A nanobody against a repressor protein, swap by swap

The surface this nanobody covers on its target, a repressor protein, is made of short stretches of helix and the loops beside them. It mixes greasy and aromatic side chains with asparagines, glutamines and lysines. The chain shown may be just one domain of the repressor.

Target sequence: MNGNKLQKLRKNNNLTQKQFCKIFKISQPTLSLWENEEREPDTKMLKQLANYFNVSIDYLLDNEESIKENELVKLERKLKKDDKERLIIILKTMFPNEYEETKKEQL

Starting nanobody: QVQLQESGGGLVQAGGSLRLSCTVSGRILNNNAMGWFRQAAGKGREFVAAMEWGIDTTYHTDSVKGRFTISKDSAKNTMYLQMNSLKPEDTAVYYCAHAKNGAGYDDPSYYANWGQGTQVTVSS

Folding the sequences together gives this model.
Amino acid sequence: MNGNKLQKLRKNNNLTQKQFCKIFKISQPTLSLWENEEREPDTKMLKQLANYFNVSIDYLLDNEESIKENELVKLERKLKKDDKERLIIILKTMFPNEYEETKKEQL
Amino acid sequence: QVQLQESGGGLVQAGGSLRLSCTVSGRILNNNAMGWFRQAAGKGREFVAAMEWGIDTTYHTDSVKGRFTISKDSAKNTMYLQMNSLKPEDTAVYYCAHAKNGAGYDDPSYYANWGQGTQVTVSS
Repeated sequence: MNGNKLQKLRKNNNLTQKQFCKIFKISQPTLSLWENEEREPDTKMLKQLANYFNVSIDYLLDNEESIKENELVKLERKLKKDDKERLIIILKTMFPNEYEETKKEQL
Repeated sequence: QVQLQESGGGLVQAGGSLRLSCTVSGRILNNNAMGWFRQAAGKGREFVAAMEWGIDTTYHTDSVKGRFTISKDSAKNTMYLQMNSLKPEDTAVYYCAHAKNGAGYDDPSYYANWGQGTQVTVSS
């Protein structure tokens, strides 16, 4: 985890180390080790940090390029327009709940 | 602006239970905190319970630990306070409140948005 990013996120949210530790139920030595990159938080804690600060886990790990290497994104770039349209139809058929955002306005 | 509305208050006998709801209009961010406070007649507002919205952290004042449980339903944008084993000392107006983070979770002055309150009366 990028300790400098964690420190910046904490400071941008107006949290002292003591306040942060109270919120995340950790010790101040633990937080200092994370911000200095001498210890890594576990996966559960990474998920909580990412959710709390509204960032991706990849951002915290300096792994933004993994999103660009997603096989779905690569495939989308290689597909012709007609094939993209067919893929969209297939995805909507297989996962209808994920594509019904506009149906929230059913009145 | 976040707007808050409490419900579920009422009259209950000692040892009884009530569930308070706080419905929120507007968006609650994952780094925000939500809290329950109460004000008995002739007293200031006192902290009861609070929660971090986007993580599992909750807080309870000592006098309600084991009796009161704070929870949420994110889909309904609603916070709850389950109050069990109620005592006459729990009689108060209960308020829900919203803060930008949980750093001052037990301090009423840290919360910017408040509901109108709901009366809870526990008879002996």

Every structure and outcome here comes from computer prediction, and nothing has been measured. Residues are numbered sequentially along each chain, not by an antibody scheme.

At the start, the binder's CDR1 loop reaches target N13, N51 and Y52. CDR2 lies over target I23, F24, K25, Q48, N51 and Y52, while CDR3 meets target Q19 and K22. Each trial makes a swap in the binder and is compared with the parent sequence, meaning the best design so far.

The first trial is A103G, in CDR3, where the alanine rests against target Q19. The variant is predicted to bind much more weakly. No reliable bound arrangement emerges, so there are no new contacts to read. Glycine removes a methyl group and frees the backbone, and either effect could unsettle the loop.

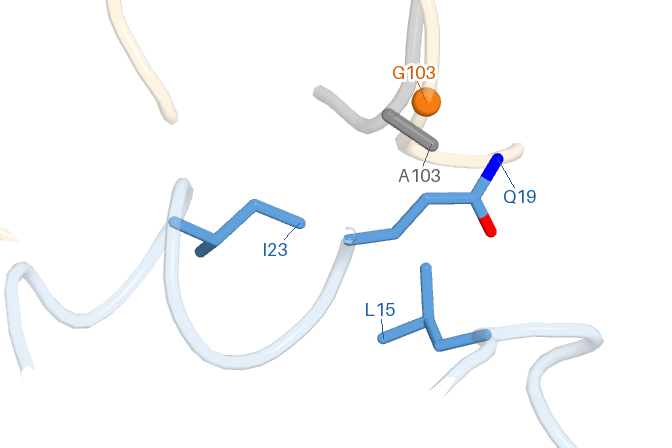
A103G laid onto the earlier design's pose near target L15, Q19 and I23, with the old side chain gray, the new one orange and target residues blue. Throughout, dashed lines are the polar contacts of just the one model drawn; the text goes by what most predictions agree on, which may be fewer bonds.

Next door, G102I replaces a glycine that only grazes target I23. This swap is expected to reduce affinity sharply, and the modelled nanobody again finds no convincing placement. A bulky, branched side chain may not fit here, or may forbid a backbone shape the loop needs.

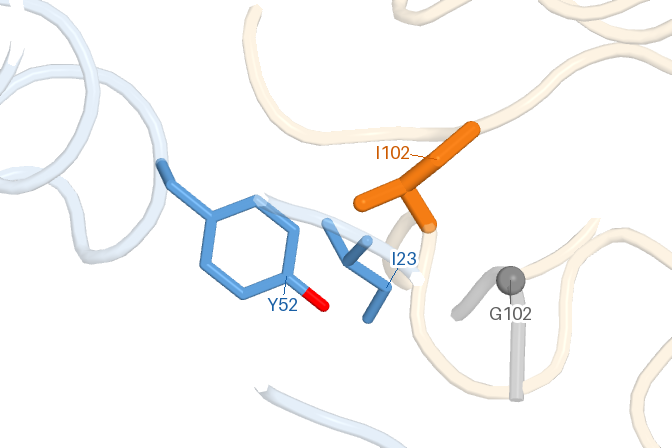
G102I with target I23 and Y52.

In CDR2, E52I changes a glutamate that lies against target I23. The result is far superior by the score and becomes the parent sequence. Binder I52 now meets the ring of target Y52, and its neighbors rearrange. Binder D56 settles against target Q48, and binder Y59 contacts target I23 and hydrogen-bonds to its backbone. Binder I55 and T57 give up their links to that isoleucine, and binder N30 loses a hydrogen bond to target N51. Burying a charge beside greasy residues is costly, so a hydrocarbon side chain probably suits this patch better.

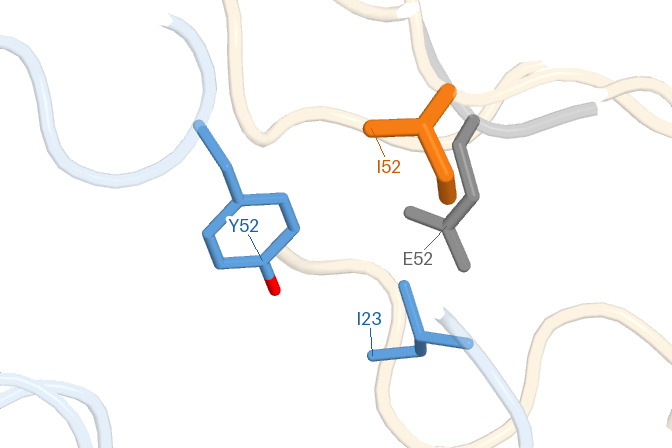
E52I with target I23 and Y52.

N31L alters a CDR1 asparagine that hydrogen-bonds to target N13 and leans on target Y52. Weaker binding is predicted. Leucine keeps the ring contact but cannot make the hydrogen bond, and the backbone bonds from binder G54 to target N51 and from binder G102 to target Y52 also vanish. The amide may help seat the neighboring loops.

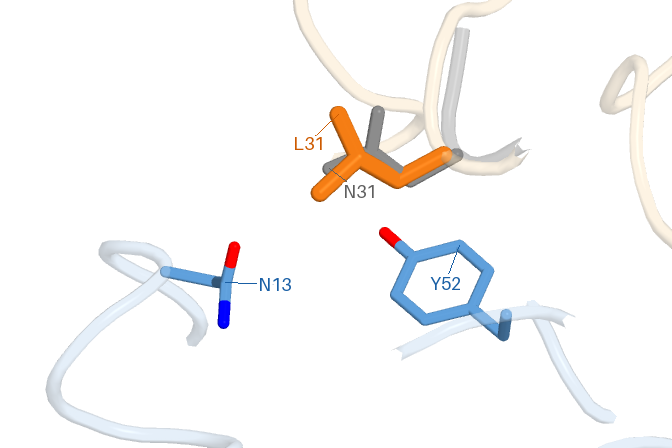
N31L with target N13 and Y52.

With N101F, a CDR3 residue that just brushes target N13 and Y52 becomes aromatic. Predicted affinity stays about level, and the parent sequence is kept. The ring lies against target L15 and Q19, while binder A103 gains contact with target I23 and a backbone hydrogen bond to target K22. In exchange, binder G102 loses its bond to target Y52 and binder Y105 leaves target I23. Gains and losses seem to cancel.

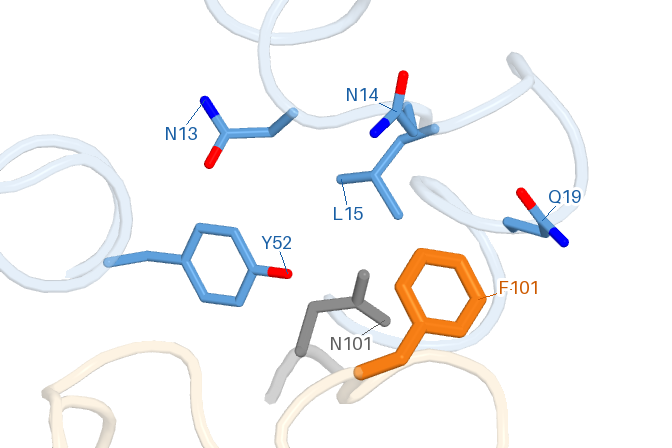
N101F with target N13, N14, L15, Q19 and Y52.

Y110G strips away a CDR3 tyrosine that has only a glancing contact with target Q19. By the score, little changes, and the swap is not adopted. Glycine makes no lasting contact with the target, and the bond from binder G102 to target Y52 drops out. Neither that bond nor the ring appears essential.

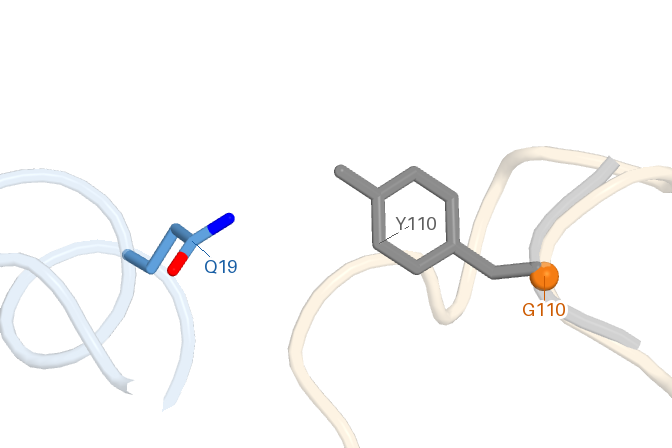
Y110G with target Q19.

N31S returns to the asparagine that bonds to target N13 and touches target Y52. It is expected to reduce affinity. Serine still meets Y52 but makes no bond to N13. The backbone bonds of binder G54 and G102 go too, as does the contact of binder Y105 with target I23. Polarity alone is apparently not enough, perhaps because serine is too short.

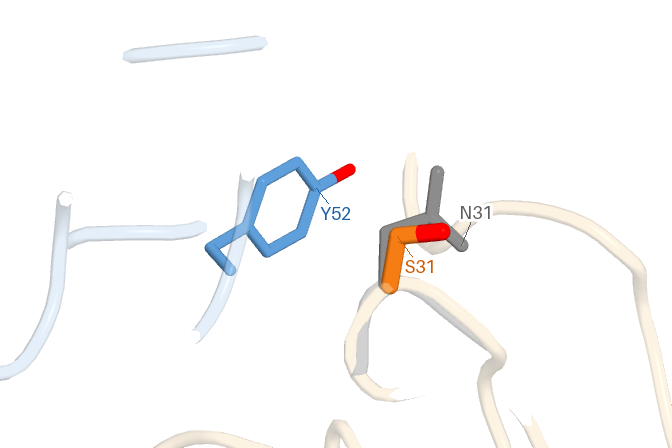
N31S beside target Y52, with the old binder laid onto the new pose.

G54H adds a side chain to a CDR2 glycine whose backbone hydrogen-bonds to target N51. The variant is far inferior by the score. That bond survives, and binder T57 gains one to target Q48, but binder D56 loses both its backbone bond and its snug fit with Q48. Glycine may permit a turn that positions D56, although the contacts alone hardly explain so large a drop.

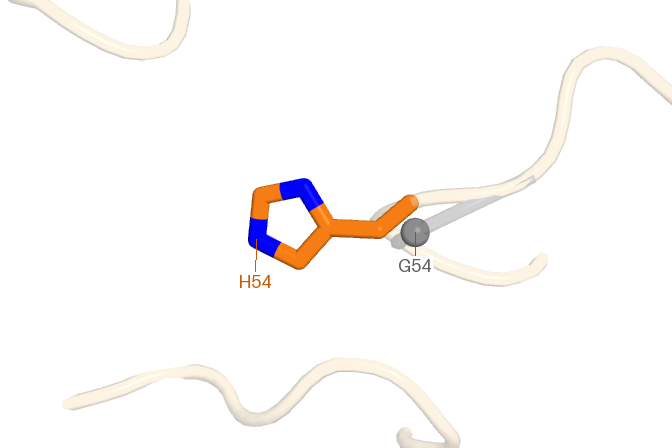
G54H, with no target residue close enough to be drawn.

A103V enlarges the alanine, which in the current parent sequence lightly touches target L15, Q19 and I23. The design is predicted to bind more weakly. Valine presses against Q19, but binder N31 loses its bond to target N13, binder G102 its bond to target Y52, and binder Y105 its contact with target I23. The extra bulk plausibly nudges the binder out of position.

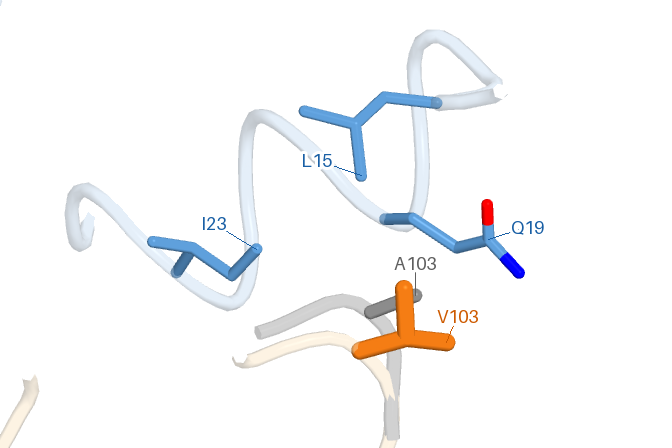
A103V with target L15, Q19 and I23.

Y110S puts a small polar residue in place of the tyrosine skimming target Q19. No real change in affinity is expected, and the parent sequence stands. Serine has no persistent partner on the target, and binder D56 fits less closely against target Q48. Like the glycine, this suggests that position 110 is peripheral.

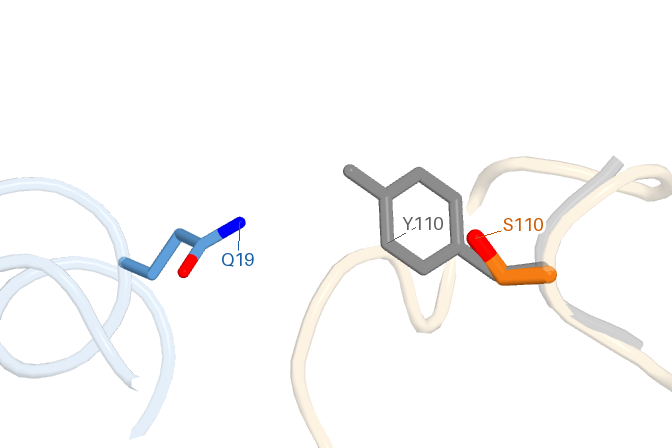
Y110S with target Q19.

A103T gives a hydroxyl and a branch to the alanine bordering target L15, Q19 and I23. It is inferior by the score. Threonine sits against Q19, and the same contacts disappear from binder N31, G102 and Y105 as with valine. The two residues are similar in shape, so bulk is a likelier cause than polarity.

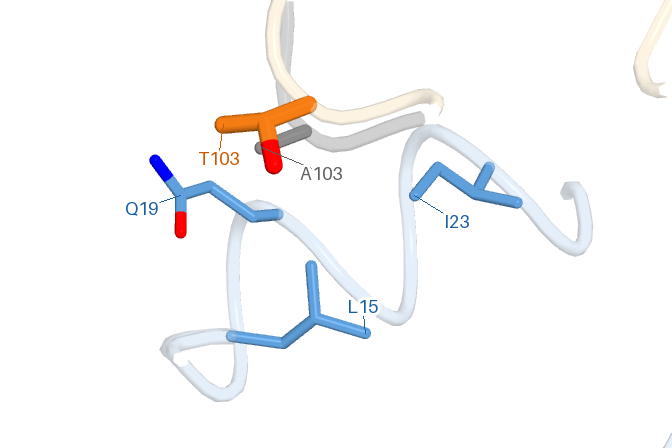
A103T with target L15, Q19 and I23.

I52L exchanges the isoleucine resting on target Y52 for its isomer. The prediction is for weaker binding. Leucine still reaches the ring, yet binder G54 loses its backbone bond to target N51 and binder D56 eases away from target Q48. Being hydrophobic seems insufficient here. Isoleucine branches closer to the backbone, which may hold CDR2 in a better shape.

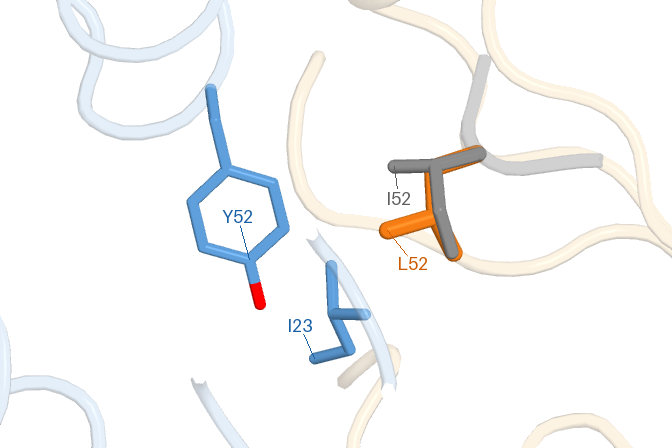
I52L with target I23 and Y52.

Y105F removes the hydroxyl from a CDR3 tyrosine lying across target K22 and I23. This swap is expected to enhance affinity, and it joins E52I in the parent sequence. Phenylalanine touches the same residues and nothing shifts elsewhere, so the contacts do not explain the gain. One possibility is that a plain ring is cheaper to bury against isoleucine and the hydrocarbon stem of lysine.

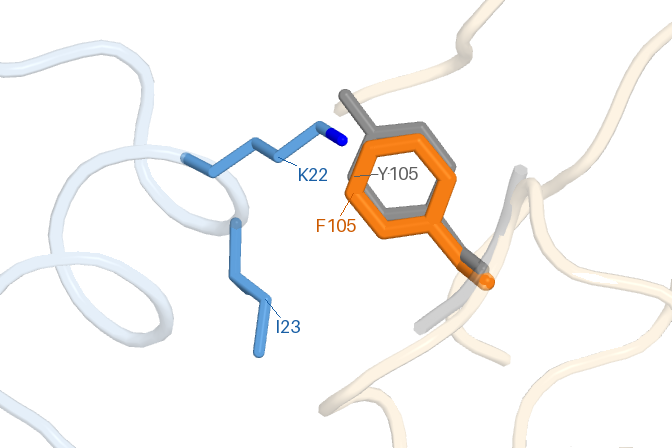
Y105F with target K22 and I23.

Y110G is now tried on the new parent sequence, where the tyrosine still only grazes target Q19. The two designs are comparable by the score, and the tyrosine stays. Glycine again has no stable target contact, and this time the rest of the interface is undisturbed, supporting the view that the ring contributes little.

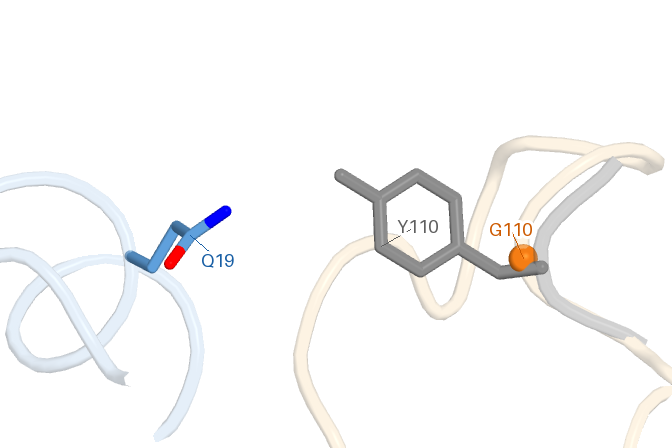
Y110G in the F105 background, with target Q19.

A103L places a longer side chain where alanine brushes target L15, Q19 and I23. Affinity is expected to fall. Leucine contacts L15 and Q19, but binder N30 loses its bond to the target N51 backbone, binder N31 its bond to target N13, and binder I55 its contact with target Y52. Each larger residue tried here breaks the N13 bond, suggesting that local packing comes at the expense of the overall fit.

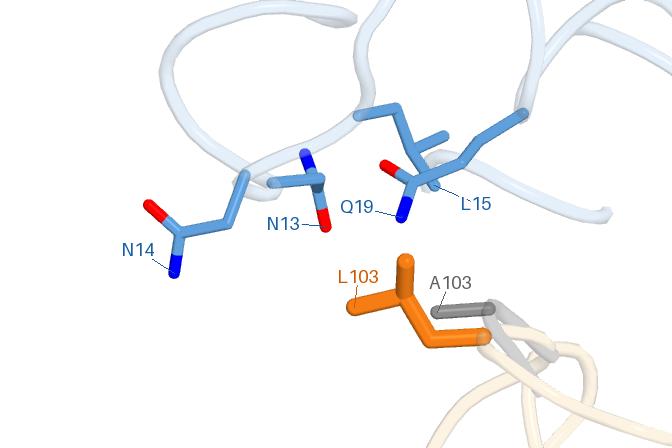
A103L near target N13, N14, L15 and Q19, with the old binder laid onto the new pose.

G102S changes a glycine whose backbone now hydrogen-bonds to target Y52. The variant is predicted to bind about as tightly, and it is not carried forward. Serine also bonds to Y52, and binder A103 moves against target Q19. There seems to be room for a small side chain, though isoleucine, tried in the starting design, was not accommodated.

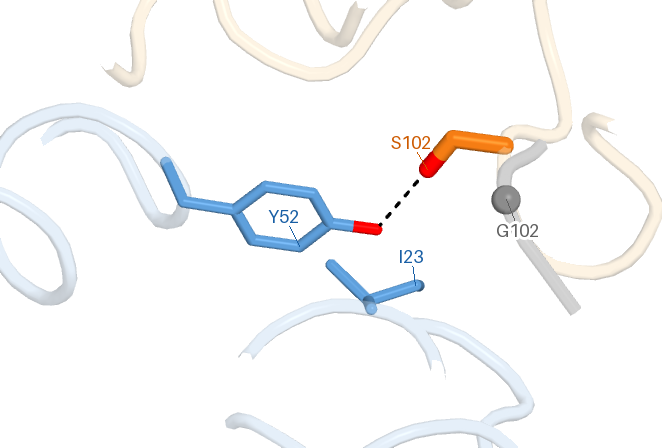
G102S with target I23 and Y52.

N31V puts a branched hydrocarbon in place of the amide that bonds to target N13 and lies against target Y52. A large loss of affinity is predicted. Valine keeps only the Y52 contact. Binder N30 gains a bond to target N51 and contact with Y52, and binder N101 bonds to the target N13 backbone. However, binder D56 loses a hydrogen bond and packing with target Q48, and binder G102 loses its bond to Y52. As with leucine and serine, the missing amide bond to N13 is the likely root, and the new contacts do not make up for it.

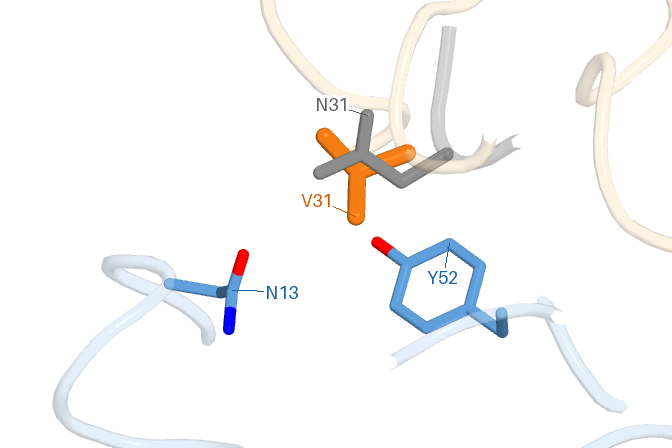
N31V with target N13 and Y52.

D56T alters the CDR2 aspartate that nestles against target Q48 and bonds to it through both backbone and side chain. Predicted affinity is essentially unchanged, so the parent sequence is retained. Threonine keeps both kinds of hydrogen bond while losing the close packing. The bonds probably matter more than the negative charge.

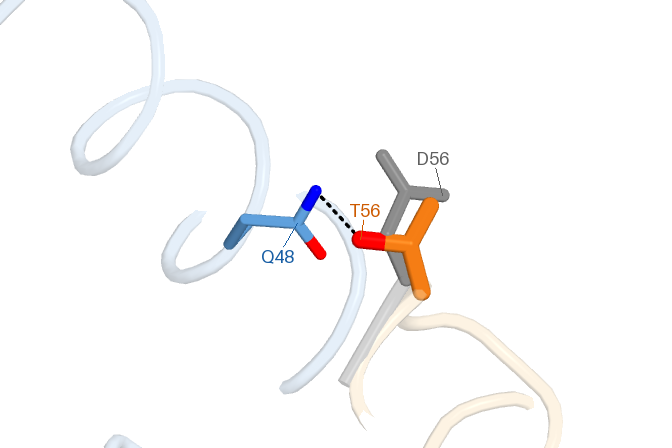
D56T with target Q48.

The best design overall is E52I + Y105F, which is predicted to bind much more tightly than the starting nanobody, with a confidently modelled interface.

Final sequence: QVQLQESGGGLVQAGGSLRLSCTVSGRILNNNAMGWFRQAAGKGREFVAAMIWGIDTTYHTDSVKGRFTISKDSAKNTMYLQMNSLKPEDTAVYYCAHAKNGAGFDDPSYYANWGQGTQVTVSS

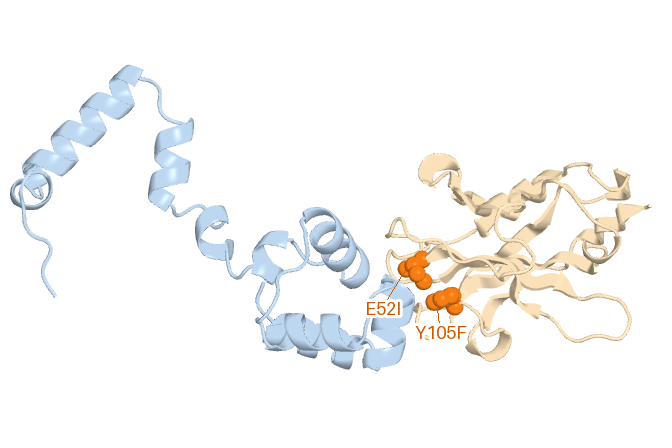
The final complex, with the target pale blue, the binder pale orange and the side chains that differ from the start as orange spheres.

The predictions favor hydrophobic side chains over the target's greasy patch. At binder position 52, facing target Y52, isoleucine is preferred to glutamate or leucine. At 105, over target K22 and I23, phenylalanine is preferred to tyrosine. Binder I55 and Y59 complete this cover in the model, although neither was varied.

Around the patch, they favor well-placed polar groups: asparagine at binder 31 for target N13, and aspartate or threonine at 56 for target Q48. The model also shows binder N30 bonding to the target N51 backbone, the binder T58 backbone bonding to target K25, and binder D106 forming a salt bridge with target K22, all untested by swaps.

Elsewhere they favor small residues, with glycine at binder 54, glycine or serine at 102, and alanine at 103, while 101 and 110 tolerate the changes tried. The moves to avoid, on these predictions, are a charged glutamate at 52, loss of the amide at 31, bulk at 54 or 102, and either growing or trimming the alanine at 103.